The binder covers a largely helical surface of an HTH hxlR-type domain-containing protein from Mycobacteriales, where valines, alanines and leucines lie among charged side chains. The target sequence may be just one domain of that protein.

Target: MQAGAYIDSVSESSTLAYDVFAKKCPSRQVFEHVTGKWGALVLGTLGTGPQRFGEIRAQVEGISDRMLTQTLRTLCDDGLAVRATASPAHPDYQLTDAGQVVAVAVRTLIAAVEAAMERGAGG

Starting design: SNESPAEKRKRYEGIVHMAFQVLDFLLELGEKEKARELIRALRRLVESHGLTEFEERVDRYEAEANS

The binder is a 67-residue minibinder that meets this surface with its first and second helices. Target residues are always identified as such, and all others belong to the binder. Every structure and outcome here is a model's prediction, and experiments might show otherwise.

## Variant 1

Q: What is the likely effect of Ile15Leu, Phe25Gln and Leu42Lys?

A: Likely a large loss in binding. In the starting design, Ile15 rests against target Val101 and Val102, Phe25 covers target Leu109 and Val113, and Leu42 grazes target Val101. The variant has no reliable placement, so its contacts are unknown. Putting polar side chains beside nonpolar surface may be the cost.

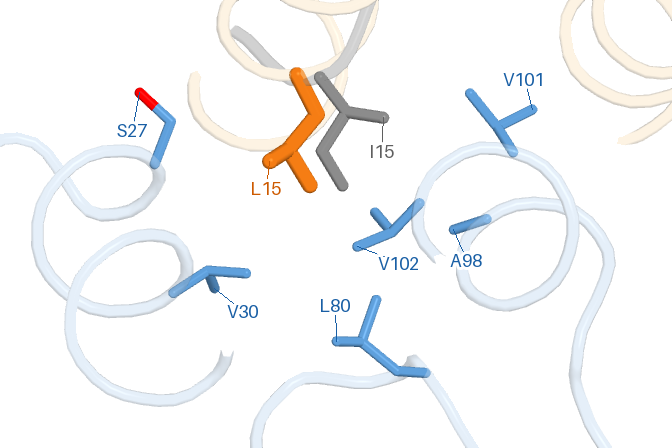
Ile15Leu near target Val101 and Val102, overlaid on the earlier pose, with the old side chain gray, the new one orange and target residues blue. These views use one predicted model apiece and draw its polar contacts as dashes; the description keeps to bonds found in a majority of the models.

## Variant 2

Q: Do Arg11Met, Phe25Leu, Glu37Ala and Leu45Asp leave predicted binding better or worse?

A: Much worse, and the model cannot settle on a pose. Arg11 starts with a hydrogen bond to the backbone of target Asp78, and Glu37 with a salt bridge to target Arg107. The likeliest suspect, though, is Leu45Asp, which puts a negative charge where leucine meets target Asp97, Ala98 and Val101.

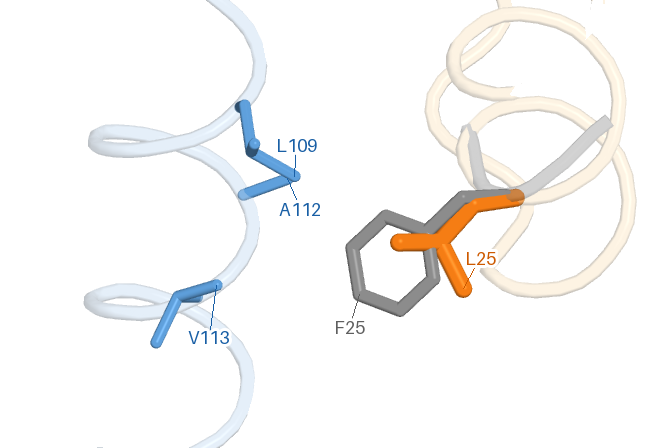
Phe25Leu, overlaid on the earlier pose, with target Leu109, Ala112 and Val113.

## Variant 3

Q: Is the variant with Ile15Ser, Phe25Trp, Leu29Val and Glu37Trp worth pursuing?

A: No, it is predicted to bind far worse, and no trustworthy complex emerges. Serine offers target Val101 and Val102 little nonpolar surface, valine may fall short of target Ala112 where Leu29 reaches it, and the tryptophans add considerable bulk. Any of these could be responsible.

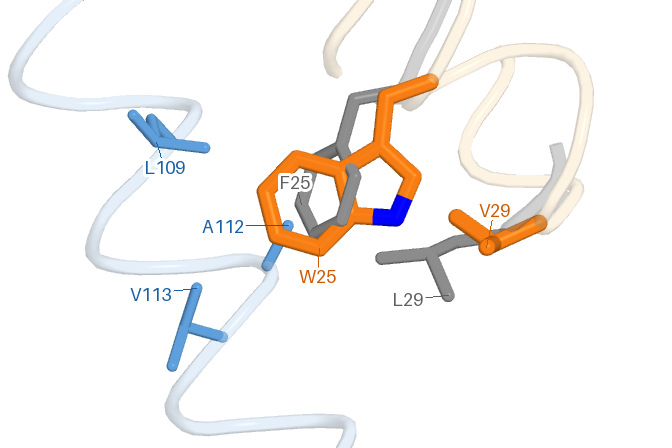
Phe25Trp and Leu29Val, overlaid on the earlier pose, with target Leu109, Ala112 and Val113.

## Variant 4

Q: What happens to binding with Glu7Ser, Arg11Pro, Phe25Pro and Leu38Gln?

A: It is expected to weaken greatly, and the binder's position becomes uncertain. Glu7 has no lasting contact to lose. Proline lacks the backbone NH that a helix uses for hydrogen bonding, so two of them may distort the first helix. Glutamine also brings a polar group to where Leu38 covers target Val104 and Ala105.

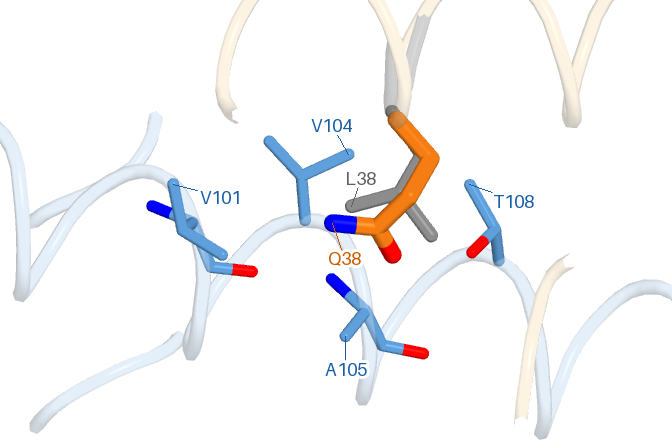
Leu38Gln, overlaid on the earlier pose, with target Val101, Val104, Ala105 and Thr108.

## Variant 5

Q: Better, worse or a tie: how do Glu3Trp, Leu26Lys and Glu31Trp fare?

A: Worse, by a wide predicted margin and without a dependable pose. Glu3 makes no regular contact, and Glu31, in a loop, only brushes target Ala112, Ala115 and Arg119. Leu26 lies against target Thr108, where lysine may bury a charge with no partner.

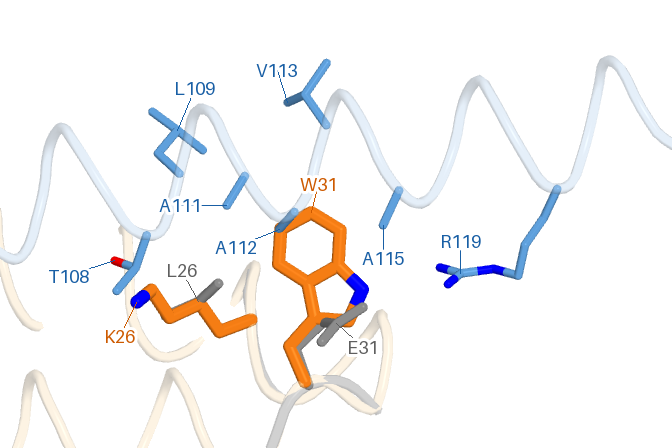
Leu26Lys and Glu31Trp, overlaid on the earlier pose, with target Thr108, Ala112, Ala115 and Arg119.

## Variant 6

Q: Do Gln21Glu, Ala41Pro and Ser48Arg make a better or a worse binder?

A: A better one, as modelled. Glu21 reaches target Phe21, where glutamine has no stable contact. Pro41 keeps alanine's contacts with target Gln100 and Val101 and adds target Val104. Arg48 turns serine's hydrogen bond with target Asp97 into a salt bridge, and His49 gains a hydrogen bond to the same aspartate.

Elsewhere, Met18 picks up target Phe31, while Arg11 loses target Val30 and Glu37 loses target Val104. Pairing opposite charges plausibly helps, but no change is tested alone. All three carry forward into the best design so far.

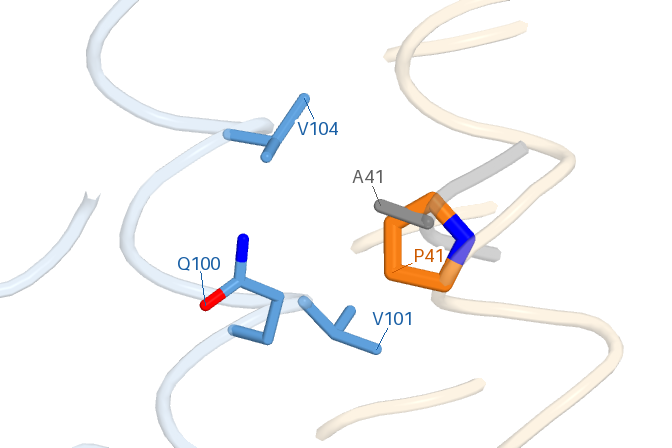
Ala41Pro with target Gln100, Val101 and Val104.

## Variant 7

Q: What are Gly14Ser, Phe25Val and Leu38Ile likely to do?

A: They likely weaken binding sharply, leaving no credible pose. Gly14 skims target Pro26 and Ser27, Phe25 now spans target Val20, Leu109 and Val113, and Leu38 meets target Val101, Val104 and Ala105. Valine and isoleucine preserve nonpolar character, but they branch close to the backbone and may fit these sites poorly.

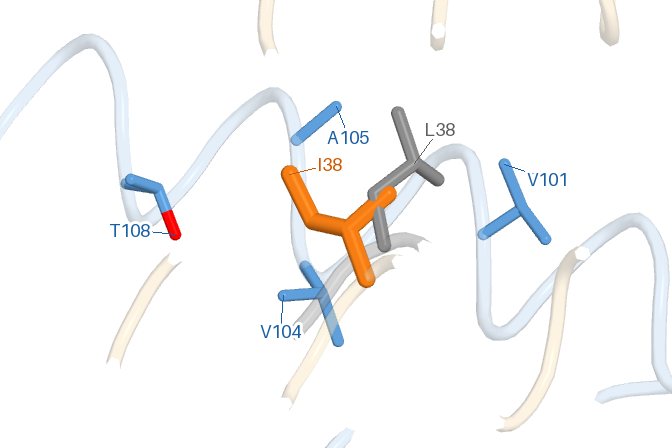
Leu38Ile with target Val101, Val104, Ala105 and Thr108.

## Variant 8

Q: Compared with the best design so far, do Ile15Ser, Glu31Trp, Pro41Gln and Arg44Phe help or hurt?

A: They hurt predicted binding badly, and the model loses track of where the binder sits. Ile15 and Pro41 both touch target Val101, and both become polar. Phenylalanine also removes the positive charge of Arg44 from beside target Asp97. The blame cannot be divided.

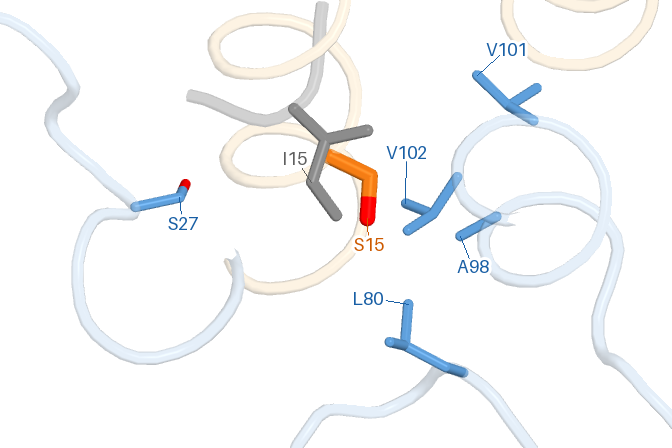
Ile15Ser with target Leu80, Ala98, Val101 and Val102.

## Variant 9

Q: Is a variant carrying Leu42Lys, Arg44Lys and Arg48Lys worth pursuing?

A: No, its computed binding is far poorer and its placement unreliable. Both arginines contact target Asp97, Arg48 through a salt bridge. Lysine keeps their charge but lacks their broad hydrogen-bonding tip. Alternatively, Leu42Lys, shared with variant 1, may disturb the binder's own core, since Leu42 hardly reaches the target.

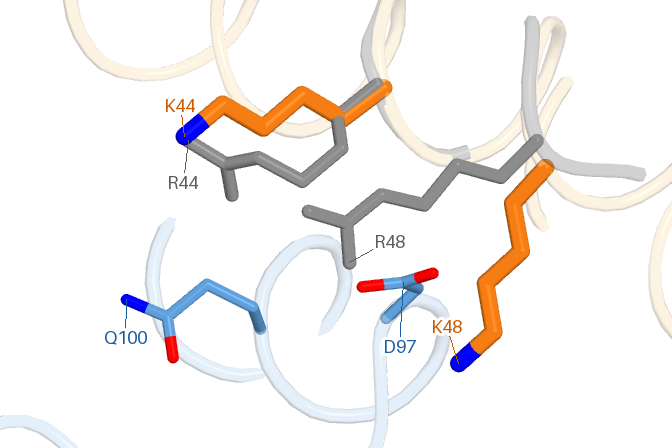
Arg48Lys and Arg44Lys, overlaid on the earlier pose, with target Asp97 and Gln100.

## Variant 10

Q: What becomes of binding with Glu21Phe, Glu31Ala, Glu37Gln and Leu38Phe?

A: It falls steeply in the prediction, with no convincing complex to inspect. Three negative charges disappear, including the one that pairs Glu37 with target Arg107. A rigid ring also replaces the leucine fitted against target Val101, Val104 and Ala105, and may crowd that spot.

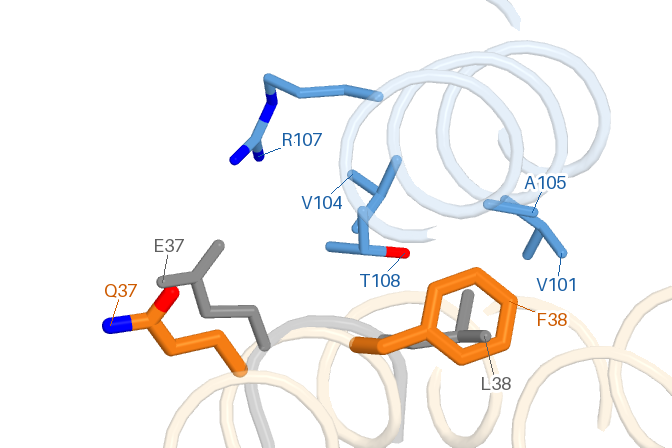
Leu38Phe and Glu37Gln, overlaid on the earlier pose, with target Val104, Ala105 and Arg107.

## Variant 11

Q: Which label suits Glu3Met, Arg11Leu, Ile15Val and Lys34Leu: better, worse or tie?

A: Better, according to the model. Leu11 gives up arginine's hydrogen bond to the backbone of target Asp78 and settles against target Gly79 and Ala98. Val15 retains target Val101 and Val102 and adds target Ala98. Leu34 meets target Thr108, Ala111 and Ala112 just as lysine does, while Met3 makes only glancing contact with target Asp78 and Gly79.

Closer nonpolar packing around target Ala98 may explain the gain, though the credit belongs to the set. All four changes join the best design so far.

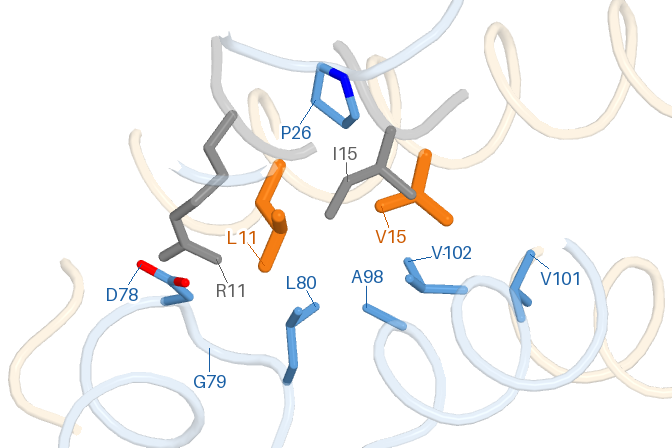
Ile15Val and Arg11Leu with target Asp78, Gly79, Ala98, Val101 and Val102.

## Variant 12

Q: Would Leu26Ala, Glu37Arg and Pro41Leu give a better or a worse binder?

A: A far worse one, as predicted. Ala26 scarcely reaches target Thr108. Arg37 touches target Val104 but forfeits the salt bridge, bringing a like charge near target Arg107. Leu41 loses proline's contact with target Val101.

Val22 and Phe25 pick up contacts, but Leu11, Met18 and Leu34 lose target Ala98, Val102 and Ala112, respectively. This suggests a poorer fit along the whole interface.

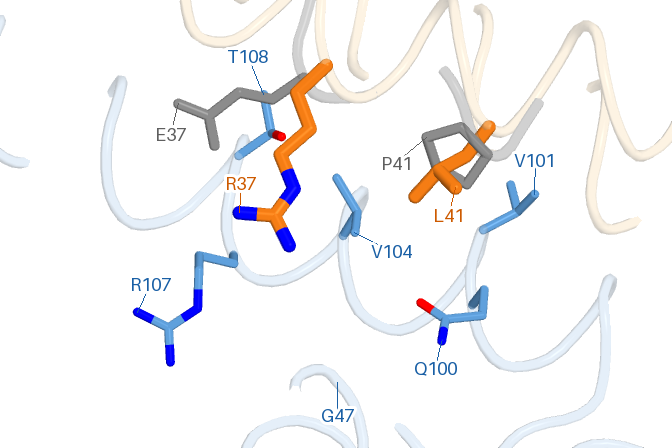
Pro41Leu and Glu37Arg with target Gln100, Val101, Val104 and Arg107.

## Variant 13

Q: What should we expect from Ala19Met, Val22Ala, Leu26Met and Arg48Leu?

A: Likely a major loss in binding, and the pose is left in doubt. Leucine cannot keep the salt bridge from Arg48 to target Asp97. Val22 shrinks over target Ala105, Ala19 grows near target Val101, and Leu26 changes shape beside target Thr108, so the packing may suffer too.

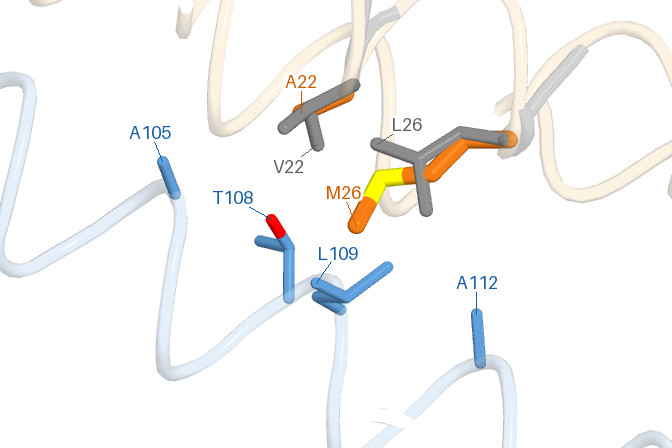
Leu26Met and Val22Ala, overlaid on the earlier pose, with target Ala105, Thr108 and Leu109.

## Variant 14

Q: Do Met18Leu, Glu21Asp and Leu38Phe leave binding stronger or weaker?

A: Much weaker, the model predicts. In the best design so far, Met18 touches target Phe21, Pro26, Val102 and Ala105, and Glu21 forms a salt bridge with target Lys24. Neither replacement holds a steady contact, perhaps for lack of reach. Phe38 adds target Val101 to leucine's contacts, while Leu11 loses target Ala98. Even chemically similar replacements can give up important contacts.

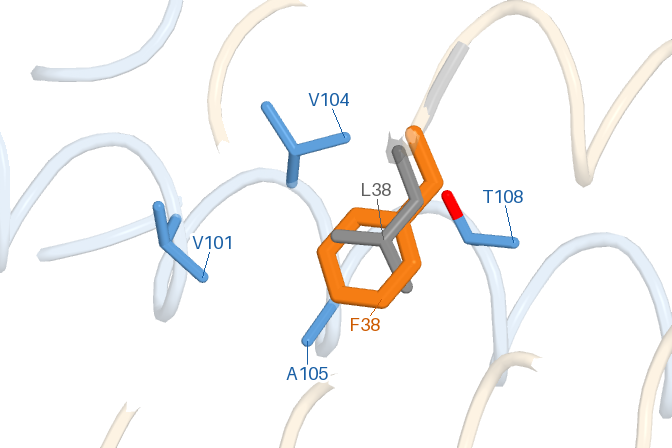
Leu38Phe with target Val101, Val104, Ala105 and Thr108, the old binder overlaid on the new pose.

## Variant 15

Q: Is the combination of Met18Ser, Leu29Val and Arg48Phe worth pursuing?

A: No, its modelled binding is far worse, and the binder shifts on the target. Ser18 keeps none of methionine's contacts. Phe48 loses the salt bridge to target Asp97, and Val29 leaves target Ala112, only brushing target Arg119. Losing holds at widely separated sites probably lets the binder slide.

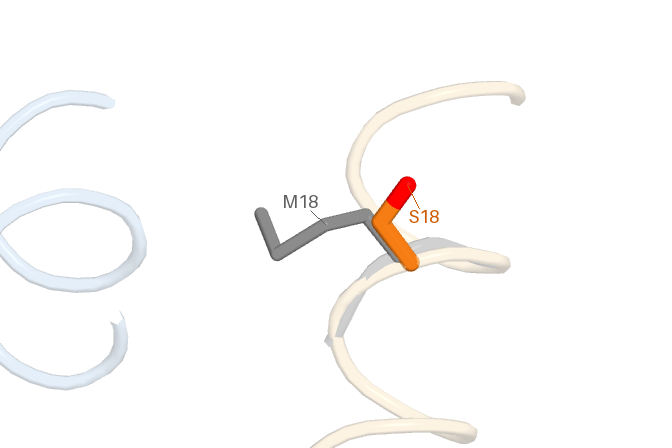
Met18Ser, the old binder overlaid on the new pose, with no target residue close enough to draw.

## Variant 16

Q: What happens to binding if we go with Val15Ala, Glu21Trp and Leu34Arg?

A: It stays roughly unchanged in the prediction. Ala15 keeps target Ala98 and Val101 but loses target Val102, and Arg34 keeps target Thr108 and Ala111 but loses target Ala112. Trp21 trades the salt bridge for broad contact with target Val20, Phe21, Lys24 and Leu109. Gains and losses may cancel, and the changes are not kept.

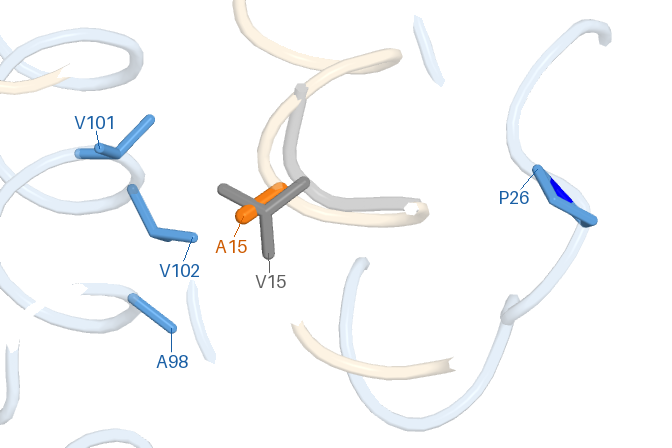
Val15Ala with target Pro26, Ala98, Val101 and Val102.

## Variant 17

Q: Better, worse or a tie for Glu37Asp, Leu42Val and His49Arg?

A: A predicted tie, so none carries forward. The shorter Asp37 loses the salt bridge to target Arg107. Val42 meets target Val101 more fully than leucine does, and Arg49 replaces histidine's hydrogen bond to target Asp97 with a salt bridge. The Glu37 bridge therefore seems dispensable, at least alongside these changes.

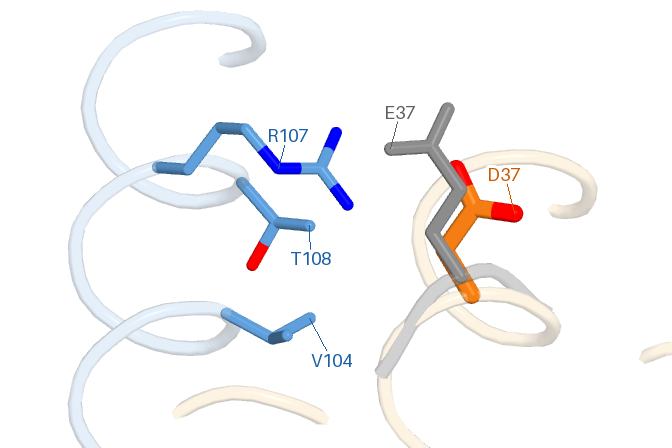
Glu37Asp with target Val104, Arg107 and Thr108.

## Variant 18

Q: Do Phe25Leu, Leu34Met and His49Arg make the binder better or worse?

A: Neither; computed binding stays comparable, and the best design so far stands. Leu25 only grazes target Leu109, giving up the ring's contacts with target Val20 and Val113. Met34 preserves leucine's contacts, and Arg49 again pairs with target Asp97, perhaps compensating. Phe25Leu is tolerable here, so it may not be what spoils variant 2.

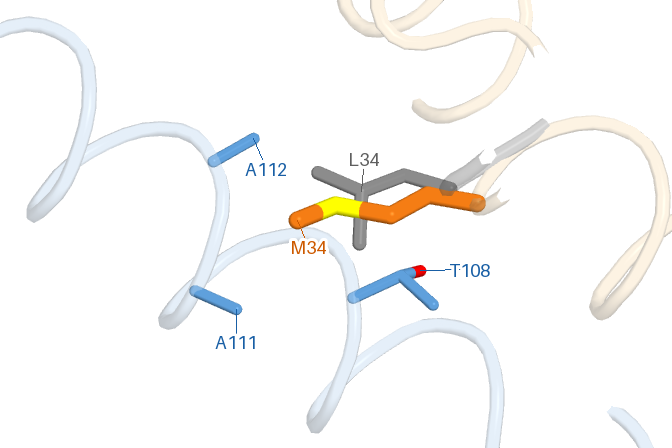
Leu34Met with target Thr108, Ala111 and Ala112.

## Variant 19

Q: What is the likely effect of Ser1Val, Val15Met, Val22Ile and Leu34Ser?

A: Likely a large drop in binding. Val1 makes fuller contact with target Cys76 and Asp77, and Ile22 stays on target Ala105. However, Met15 leaves target Ala98 and Val101, touching target Val30 and Val102, while Ser34 retains only target Thr108. Methionine may be too long for its site, and serine too short.

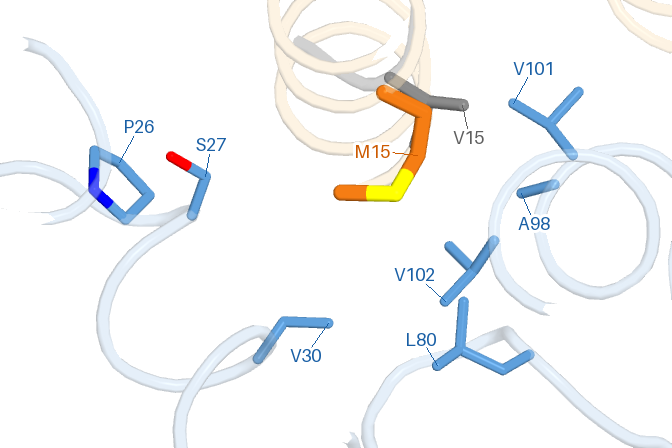
Val15Met with target Val30, Ala98, Val101 and Val102.

## What this target wants

The best design overall is variant 11, combining Gln21Glu, Ala41Pro and Ser48Arg with Glu3Met, Arg11Leu, Ile15Val and Lys34Leu. It is predicted to bind far better than the starting design, and its interface is modelled with confidence.

Final design: SNMSPAEKRKLYEGVVHMAFEVLDFLLELGEKELARELIRPLRRLVERHGLTEFEERVDRYEAEANS

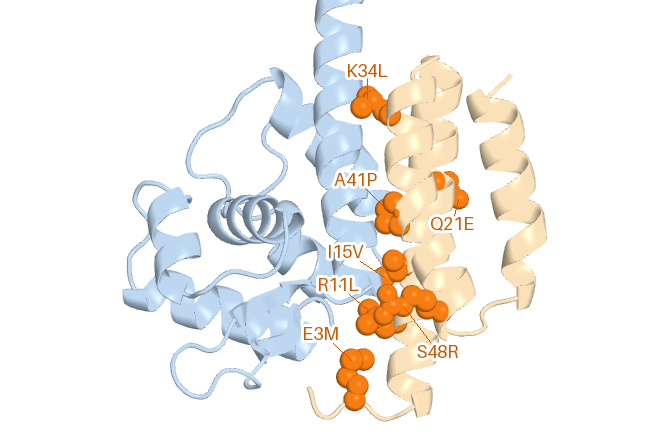
The final complex, with the target pale blue, the binder pale orange and side chains that differ from the start as orange spheres.

The predictions favor a closely fitted nonpolar surface along the target helix that runs from Asp97 past Val113, though every position is tested only in combination. Leu11, Tyr12, Val15 and Leu45 surround target Ala98, with compact nonpolar side chains suiting positions 15 and 41 beside target Val101. Met18, Val22, Leu26 and Leu38 cover the middle, and every variant that replaces one of them is predicted to bind far worse. Phe25 and Leu29 cover the far end, although leucine can serve at 25. Position 34 accepts leucine, methionine or arginine, suggesting that length matters more there than charge.

Around the edges, the predictions favor complementary charges: Arg48, supported by histidine or arginine at 49, for target Asp97, and Glu21, Glu37 and Glu31 for target Lys24, Arg107 and Arg119, respectively. The bridges from 21 and 37 appear negotiable, whereas every replacement of Arg48 accompanies a large predicted loss.

The predictions weigh against polar side chains in the nonpolar center, extra bulk at 15, 38 or 41, lysine at 42, proline in the first helix, and like charges facing target Asp97 or Arg107.